Fitting antibody loops to a DUF3343 protein

A protein surface that mixes oily side chains with charged ones poses an awkward problem. A binder gains by covering the nonpolar parts, but any charge or backbone group it strips of water needs a new partner. The target here, a DUF3343 domain-containing protein from Bacteroidota, offers such a surface, with isoleucines and aromatic rings lying among glutamates and lysines.

The target sequence: MEERRVFLFRNIHNVIQGEKAILEKGYWYQIIPVPSNISSECGMCIHIKENDYKFVKHLLETKGIAHSIEII

The starting antibody Fv: VH: QVQLQQSGAELVRPGASVTLSCKASGYNFFSQQIHWVKQTPVHGLEWIGTIGLLFGGTAYNQKFKGKAILTAGKSSSTAYMELRSLTSEDSAVYYCTGENGDDDYWGQGTLVTVSA VL: DVVMTQTPLSLPVSLGDQASISCRSSQSLLEENGENDLHWYLQKPGQSPNLLIYKASNRHSGVPDRFSGSGSGTDFTLKISRVEAEDLGVYFCSQSYQLPLTFGGGTKLEIK

Predicted structure:
Amino acid sequence: MEERRVFLFRNIHNVIQGEKAILEKGYWYQIIPVPSNISSECGMCIHIKENDYKFVKHLLETKGIAHSIEII
Amino acid sequence: QVQLQQSGAELVRPGASVTLSCKASGYNFFSQQIHWVKQTPVHGLEWIGTIGLLFGGTAYNQKFKGKAILTAGKSSSTAYMELRSLTSEDSAVYYCTGENGDDDYWGQGTLVTVSA
Amino acid sequence: DVVMTQTPLSLPVSLGDQASISCRSSQSLLEENGENDLHWYLQKPGQSPNLLIYKASNRHSGVPDRFSGSGSGTDFTLKISRVEAEDLGVYFCSQSYQLPLTFGGGTKLEIK
Repeated sequence: MEERRVFLFRNIHNVIQGEKAILEKGYWYQIIPVPSNISSECGMCIHIKENDYKFVKHLLETKGIAHSIEII
Repeated sequence: QVQLQQSGAELVRPGASVTLSCKASGYNFFSQQIHWVKQTPVHGLEWIGTIGLLFGGTAYNQKFKGKAILTAGKSSSTAYMELRSLTSEDSAVYYCTGENGDDDYWGQGTLVTVSA
Repeated sequence: DVVMTQTPLSLPVSLGDQASISCRSSQSLLEENGENDLHWYLQKPGQSPNLLIYKASNRHSGVPDRFSGSGSGTDFTLKISRVEAEDLGVYFCSQSYQLPLTFGGGTKLEIK
């Protein structure tokens, strides 16, 4: 399976905030379940293309949306 | 195999509203965005806006803010577009489209005709 | 907004001819990773648009190799080496570099 760059969030509210910011900037994204082998406070994460993740990271930081990044 | 099935043609009067639908199938492995596109002979293809099917997040082309309202039915995997205060300039074919990897998929289009 | 300018508006050809369609953007579509966010579509009569070329030069699955895309930055070209009857229709370029997503005005490929 191909590895995927994902953003993890503390709760579903933060996922929704993240999605809104990402979508308003026109980035492709996918909301997927966090794999059971990853410790996470929220069961959903946002998958971003590898070429976009640094820009999305900056976007989320600018919006004050707490997150972490994993490769799954 | 992603498929986008759009609702049927609409004949409506000026000043009315209409809601178009776009049902996505084959998205079992993805939460996806649906884009709406207007096509007329005069303006060609114009992006109206985008909606995320899972949580209903939206982005709009400024030209269509107030004209188009995008919503989604998460359980039905259906995107909706309401067109308000119809005029003859809203007569067009409207497409929904989505992406899956390097592919994209287009619905068959919905003809909207605004006639007195 | 990124303005997409296609030329020509109409391209009359005989079957078997080469065809070339130009698309120019008002700003660069080149990403830092070297990809160009420029795509080509064919809309056959009575159909929705169908993807031909993505990221300037990549043929979509099932697209014949007589179709090729080239260019970078602001200037892009779609070429058809030998036009067949099934190639007739309207060709559009589009950009996905930034919102709003925008399309070229189209090029109608038609028989002389």

Binder residues carry H: for the heavy chain or L: for the light chain, and target residues have no prefix. Numbering runs sequentially along each chain rather than following an antibody scheme. Every structure and verdict here was computed, and no affinity was measured. Each mutant was made from the best design so far and compared with it.

The first mutant, H:F30A, removed a CDR-H1 ring that rested against Q30, in a target strand. It came out ahead in the prediction and was kept. The alanine only grazed Q30, so the contacts offer little explanation, though a large ring may have gained little beside a polar glutamine.

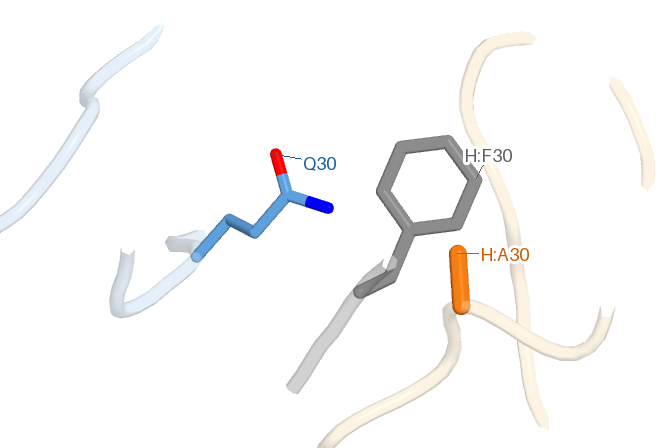
H:F30A beside Q30, with the old side chain gray, the new one orange and target residues blue. In every panel, a dashed line is a polar contact in that particular model; the discussion ignores those that don't recur across predictions.

The next mutant combined H:T58M, L:E31D and L:N33T. In CDR-H2, H:T58 had brushed L23 and E24; in CDR-L1, L:E31 had no stable contact and L:N33 lay lightly against N51. The calculation strongly disfavored the set. Methionine brushed the same residues, aspartate found no partner, and threonine packed against N51. These modest changes do not account for the loss.

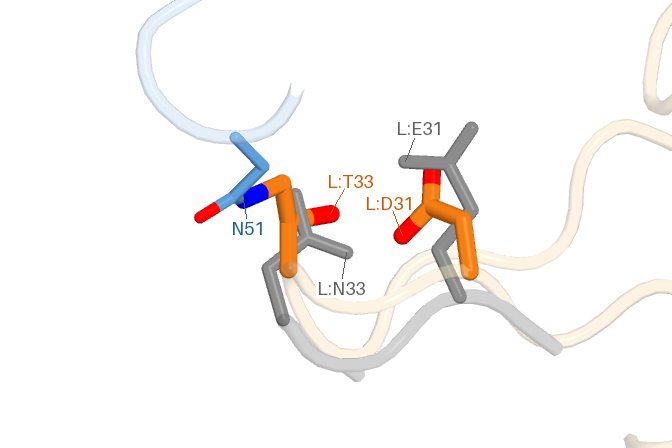
L:N33T and L:E31D with N51, the old binder overlaid on the new pose.

H:S31T added a methyl group to a CDR-H1 serine that, at this stage, had no persistent target contact. It was predicted to be helpful and was carried forward. Threonine made no lasting contact either, so any benefit was presumably indirect, perhaps through the shape of the loop.

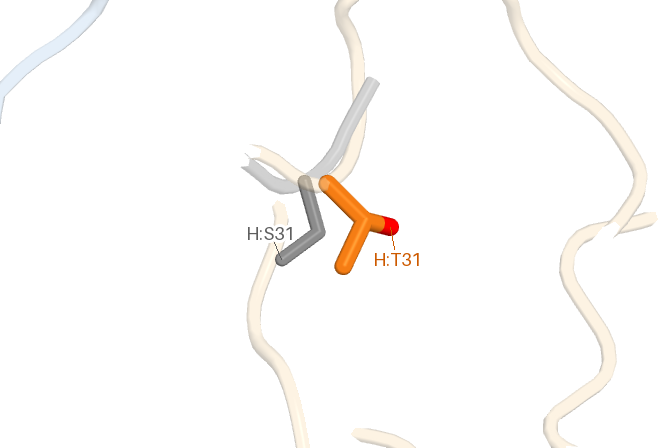
H:S31T, with no target residue near enough to draw.

H:T50I, H:F55Q and H:T58I were then tried together in CDR-H2. Both threonines had skimmed L23, with H:T58 also near E24, while H:F55 lay against I12, I16, E19 and I31. This mutant fell far behind, and the prediction could not place it reliably on the target. Putting a polar amide against a cluster of isoleucines is a plausible cause, but the threonine substitutions could share the blame.

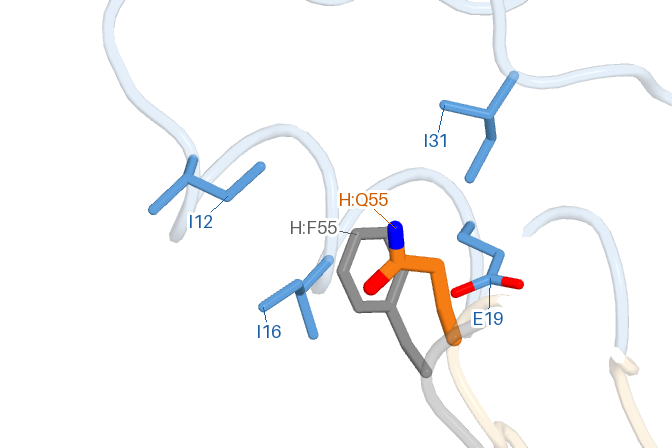
H:F55Q with I12, I16, E19 and I31.

Another combination joined H:G57T, H:A59E and L:N33L. The glycine had scarcely reached L23, the alanine packed on it, and the asparagine hydrogen-bonded to N51. The prediction was essentially unchanged, and the set was not kept. H:T57 hydrogen-bonded to E19 and packed along E19, K20 and L23. However, H:E59 brought its negative charge close to E24, and leucine touched N51 without the hydrogen bond. Gains and costs may have cancelled.

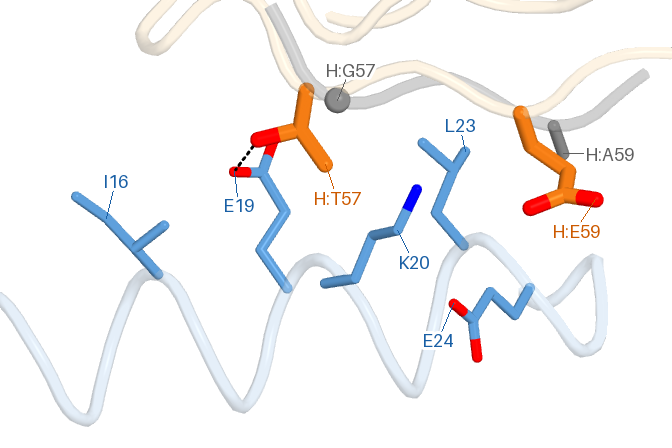
H:A59E and H:G57T with I16, E19, K20, L23 and E24.

H:Q32L, H:E99P and L:E31Q came next. H:Q32 had packed on Q30 and I31 and hydrogen-bonded to the I31 backbone, H:E99 in CDR-H3 lay against W28, and L:E31 sat near the like-charged D52. Together they were predicted to be very harmful. The pose shifted: leucine held no stable contact, proline merely grazed Q30, and L:Q31 met K49. Leucine's side chain cannot hydrogen-bond and proline has no backbone NH, so either could have loosened the hold on this region.

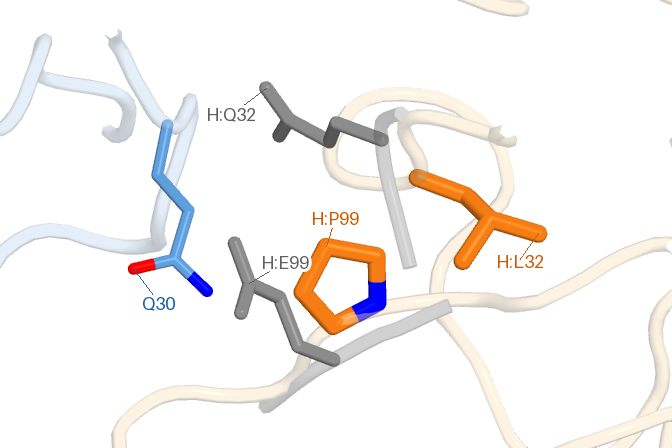
H:Q32L and H:E99P with Q30, the old binder overlaid on the new pose.

H:G57A returned to the CDR-H2 glycine at the fringe of L23, this time alone. The calculation favored it, and it joined the best design so far. The new methyl group packed on E19, which H:F55 ceased to touch, and H:T50 settled against L23. A small side chain probably improved the fit along this helix, and may also have steadied the loop.

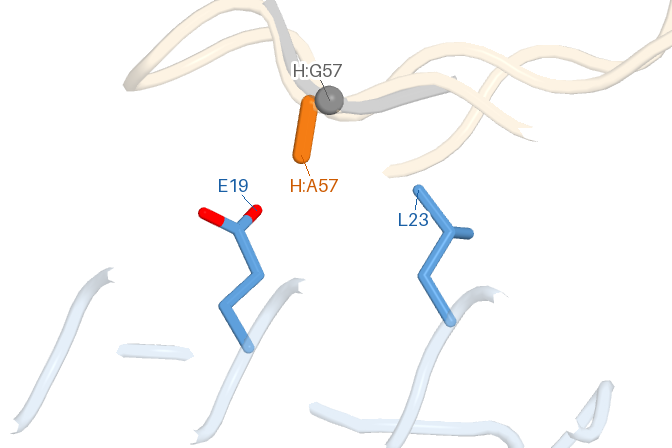
H:G57A with E19 and L23.

The following mutant carried H:G101Y, L:E31Q and L:Y97R. H:G101 in CDR-H3 had just reached K49, L:E31 just reached the target's F55, and L:Y97 in CDR-L3 had no regular partner. It came out ahead in the prediction, and all three were retained. H:Y101 packed against W28, H47 and K49, hydrogen-bonded to K49 through its own backbone, and bonded to the backbone of E50. L:Q31 skimmed N51, D52 and F55, L:R97 remained without a stable contact, and L:N33 lost its packing on N51. Tyrosine suits a patch of rings and polar groups and is the likeliest contributor, but it was never tested alone.

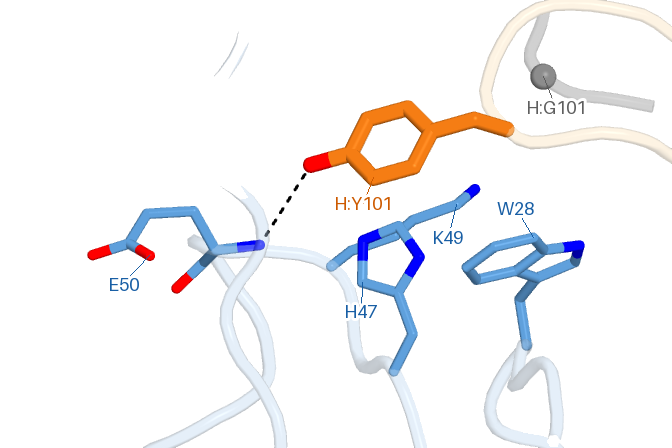
H:G101Y with W28, H47, K49 and E50.

L:E32S shortened a CDR-L1 glutamate that leaned on the target's F55. It was predicted to be harmless but no improvement, so glutamate stayed. Serine hardly reached the ring, while neighboring L:Q31 now packed on it, which may have compensated.

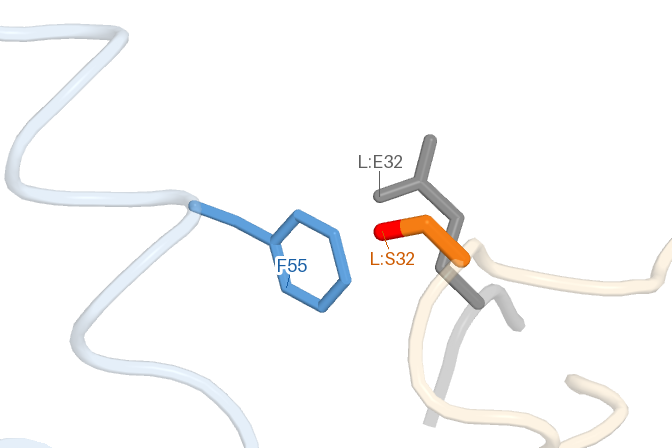
L:E32S with the target's F55.

H:Q33N took one methylene out of a CDR-H1 glutamine that packed on Y29 and hydrogen-bonded to its backbone. The calculation disfavored it. Asparagine still packed there and bonded to Y29, but no longer to its backbone, and H:E99 lost a salt bridge with K49. The same amide on a shorter arm apparently could not reproduce the geometry.

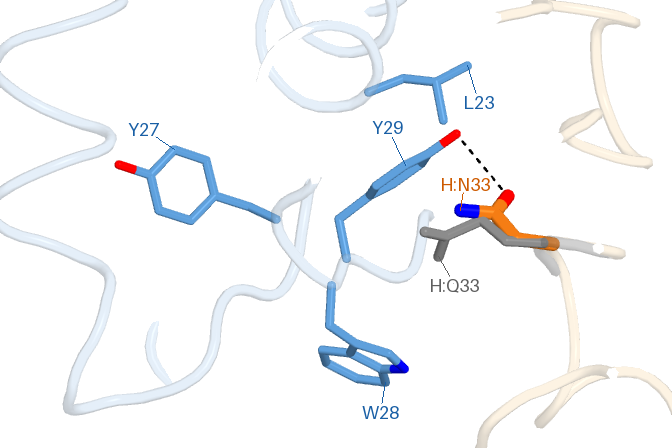
H:Q33N with L23, Y27, W28 and Y29.

H:T58V swapped a hydroxyl for a methyl at a position whose backbone now hydrogen-bonded to K20. The calculation had no real preference, and threonine remained. Valine lacked that bond and only brushed L23, suggesting that the bond contributed little.

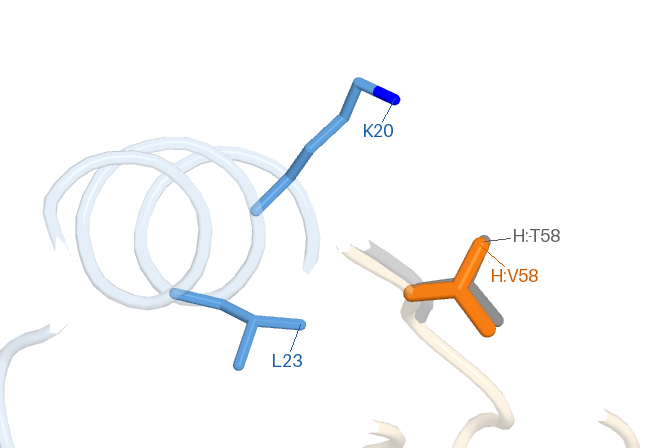
H:T58V with K20 and L23.

H:L54Y put a ring in place of a CDR-H2 leucine lying on I31. It came out about level in the prediction and was not adopted. Tyrosine reached M44 as well as I31, and H:A59 packed on L23. Leucine may already have covered the useful part of this patch.

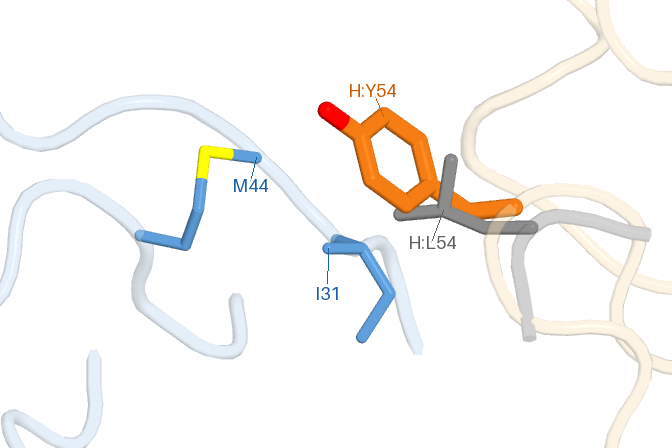
H:L54Y with I31 and M44.

H:F55V replaced the ring spanning I12, I16 and I31 with a small branched side chain. The mutant came out far behind in the prediction. Valine packed only on I16, and the damage spread: H:Q32 lost its packing on I31, H:A57 its packing on E19, and H:T58 its bond to K20. Valine is nonpolar, but was probably too short to span the patch, and nothing made up the difference.

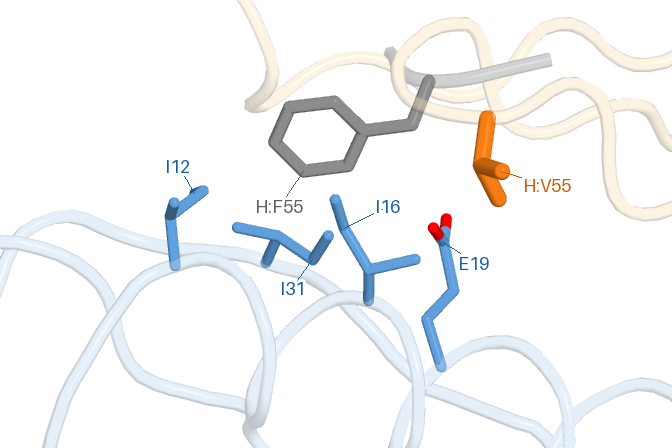
H:F55V with I12, I16, E19 and I31.

H:G52N added a side chain where a CDR-H2 glycine sat just within reach of E19 and Y29. It was predicted to be severely harmful. Asparagine did hydrogen-bond to E19 and pack on it, but the pose moved. Despite some new contacts elsewhere, H:Q33 lost its bond to the Y29 backbone, H:Q32 left Q30, and H:T50 left L23. There was probably no room for asparagine in the original arrangement.

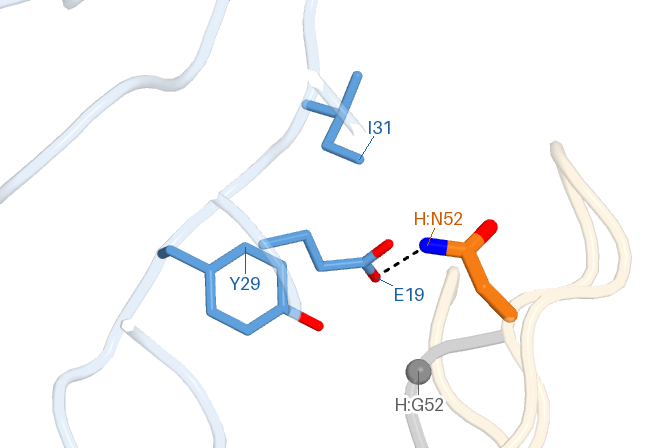
H:G52N with E19, Y29 and I31.

H:F55G removed the side chain over I12, I16 and I31 altogether. The prediction was roughly unchanged, and phenylalanine was retained. Glycine only skimmed I16 and E19, but the binder shifted so that H:F29 packed on I31, I32 and P33, while H:Q32 gave up its bond to the I31 backbone. A different ring seems to have compensated in a different pose, so the tie need not mean that H:F55 was idle.

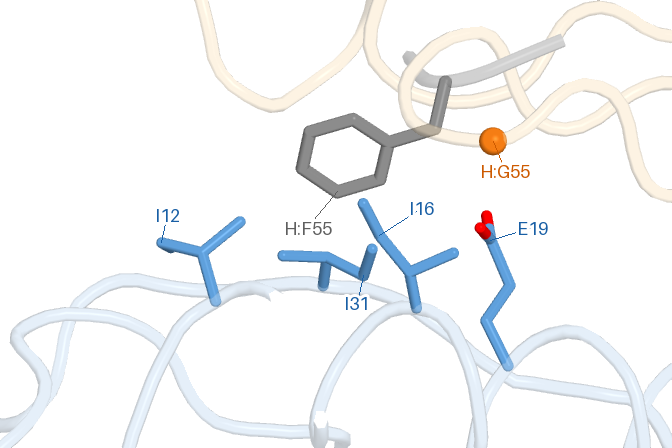
H:F55G with I12, I16, E19 and I31.

L:N33Y enlarged a CDR-L1 asparagine that by now had only slight contact with N51. The calculation neither favored nor disfavored it, and it was set aside. Tyrosine packed on N51 and K54, but covering these polar residues apparently offered little.

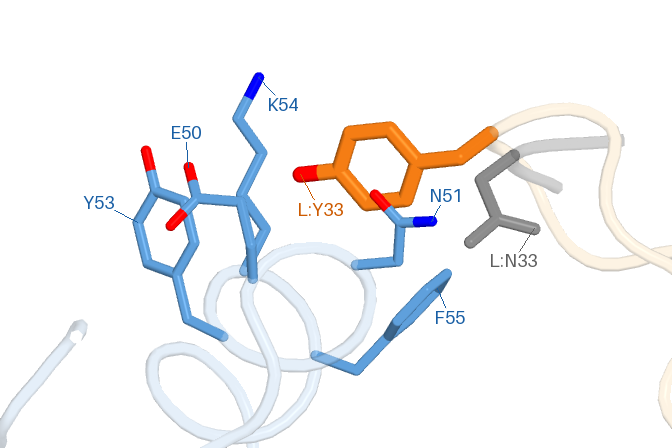
L:N33Y with the target's E50, N51, Y53, K54 and F55.

H:F55Y added a hydroxyl to the ring on I12, I16 and I31. This was predicted to be harmless, without a gain that would warrant keeping it. Tyrosine packed on the same isoleucines, suggesting that preserving the ring was enough to preserve the fit.

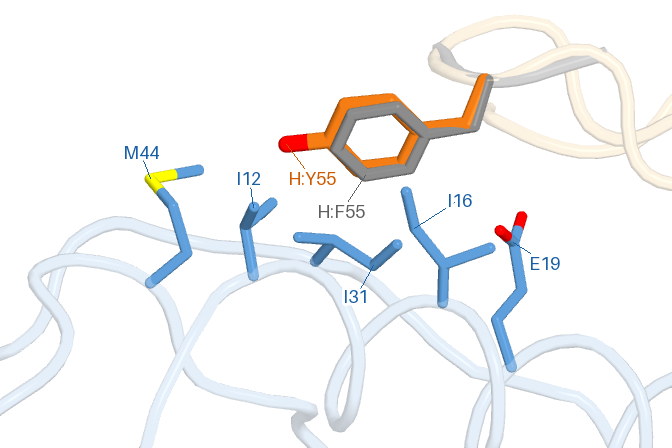
H:F55Y with I12, I16, E19, I31 and M44.

H:Q33N was also tried with H:N100E and L:S96N. H:Q33 held the Y29 backbone, H:N100 in CDR-H3 grazed W28, and L:S96 in CDR-L3 had no lasting contact. The combination came out behind in the prediction. H:N33 again missed the backbone bond, and the other two found no new partners. H:Q32 lost its hold on Q30 and I31, although L:N33 gained a bond to N51. Since H:Q33N was disfavored alone, it may be sufficient explanation.

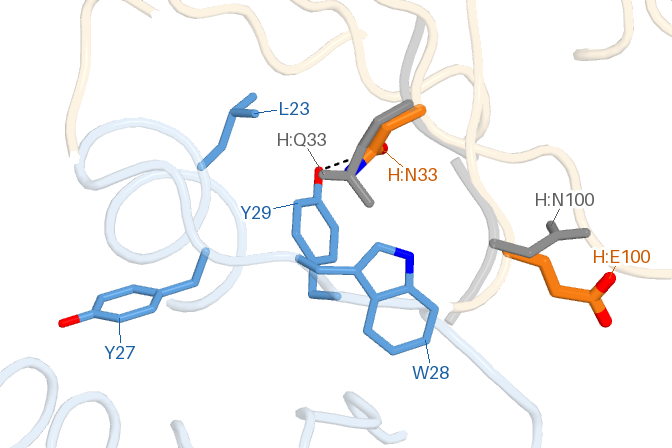
H:Q33N and H:N100E with L23, Y27, W28 and Y29.

The best design overall carried H:F30A, H:S31T, H:G57A, H:G101Y, L:E31Q and L:Y97R. It came out far ahead of the start in the prediction, with a confidently modelled interface.

Its sequence: VH: QVQLQQSGAELVRPGASVTLSCKASGYNFATQQIHWVKQTPVHGLEWIGTIGLLFGATAYNQKFKGKAILTAGKSSSTAYMELRSLTSEDSAVYYCTGENYDDDYWGQGTLVTVSA VL: DVVMTQTPLSLPVSLGDQASISCRSSQSLLQENGENDLHWYLQKPGQSPNLLIYKASNRHSGVPDRFSGSGSGTDFTLKISRVEAEDLGVYFCSQSRQLPLTFGGGTKLEIK

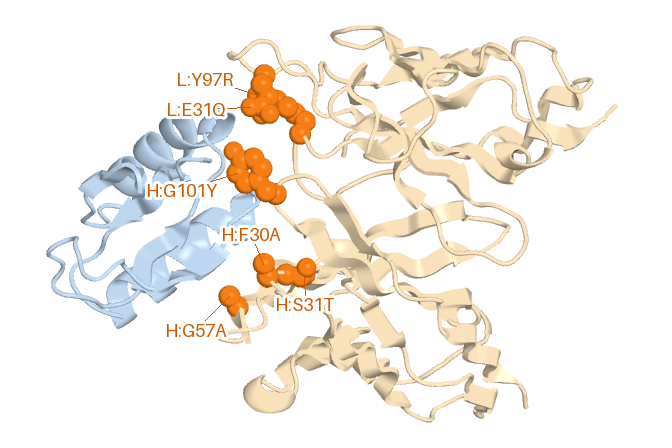
The final complex, with the target pale blue, the binder pale orange and side chains that differ from the start as orange spheres.

For this target, the predictions favor a binder that pairs backbone hydrogen bonds with well-placed rings. Glutamines at H:32 and H:33 reached the backbone of I31 and Y29. Phenylalanine or tyrosine at H:55 covered I12, I16 and I31, with leucine or tyrosine beside it at H:54; glycine at H:55 kept pace only in a shifted pose. Around W28 and K49, the favored design used H:E99 for packing, a backbone bond and a salt bridge, and H:Y101 for broad contact, though neither was tested in isolation.

Elsewhere the predictions favor small residues: alanine at H:30 and H:57, threonine at H:31 and glycine at H:52. The light chain met E24 to G26 through L:L99 and N51 through L:E35, while L:32 and L:33 tolerated single substitutions without benefit. The clearest things to avoid are asparagine at H:33 or H:52 and valine at H:55, along with the broader temptation to add a contact at the expense of those already holding the modelled pose.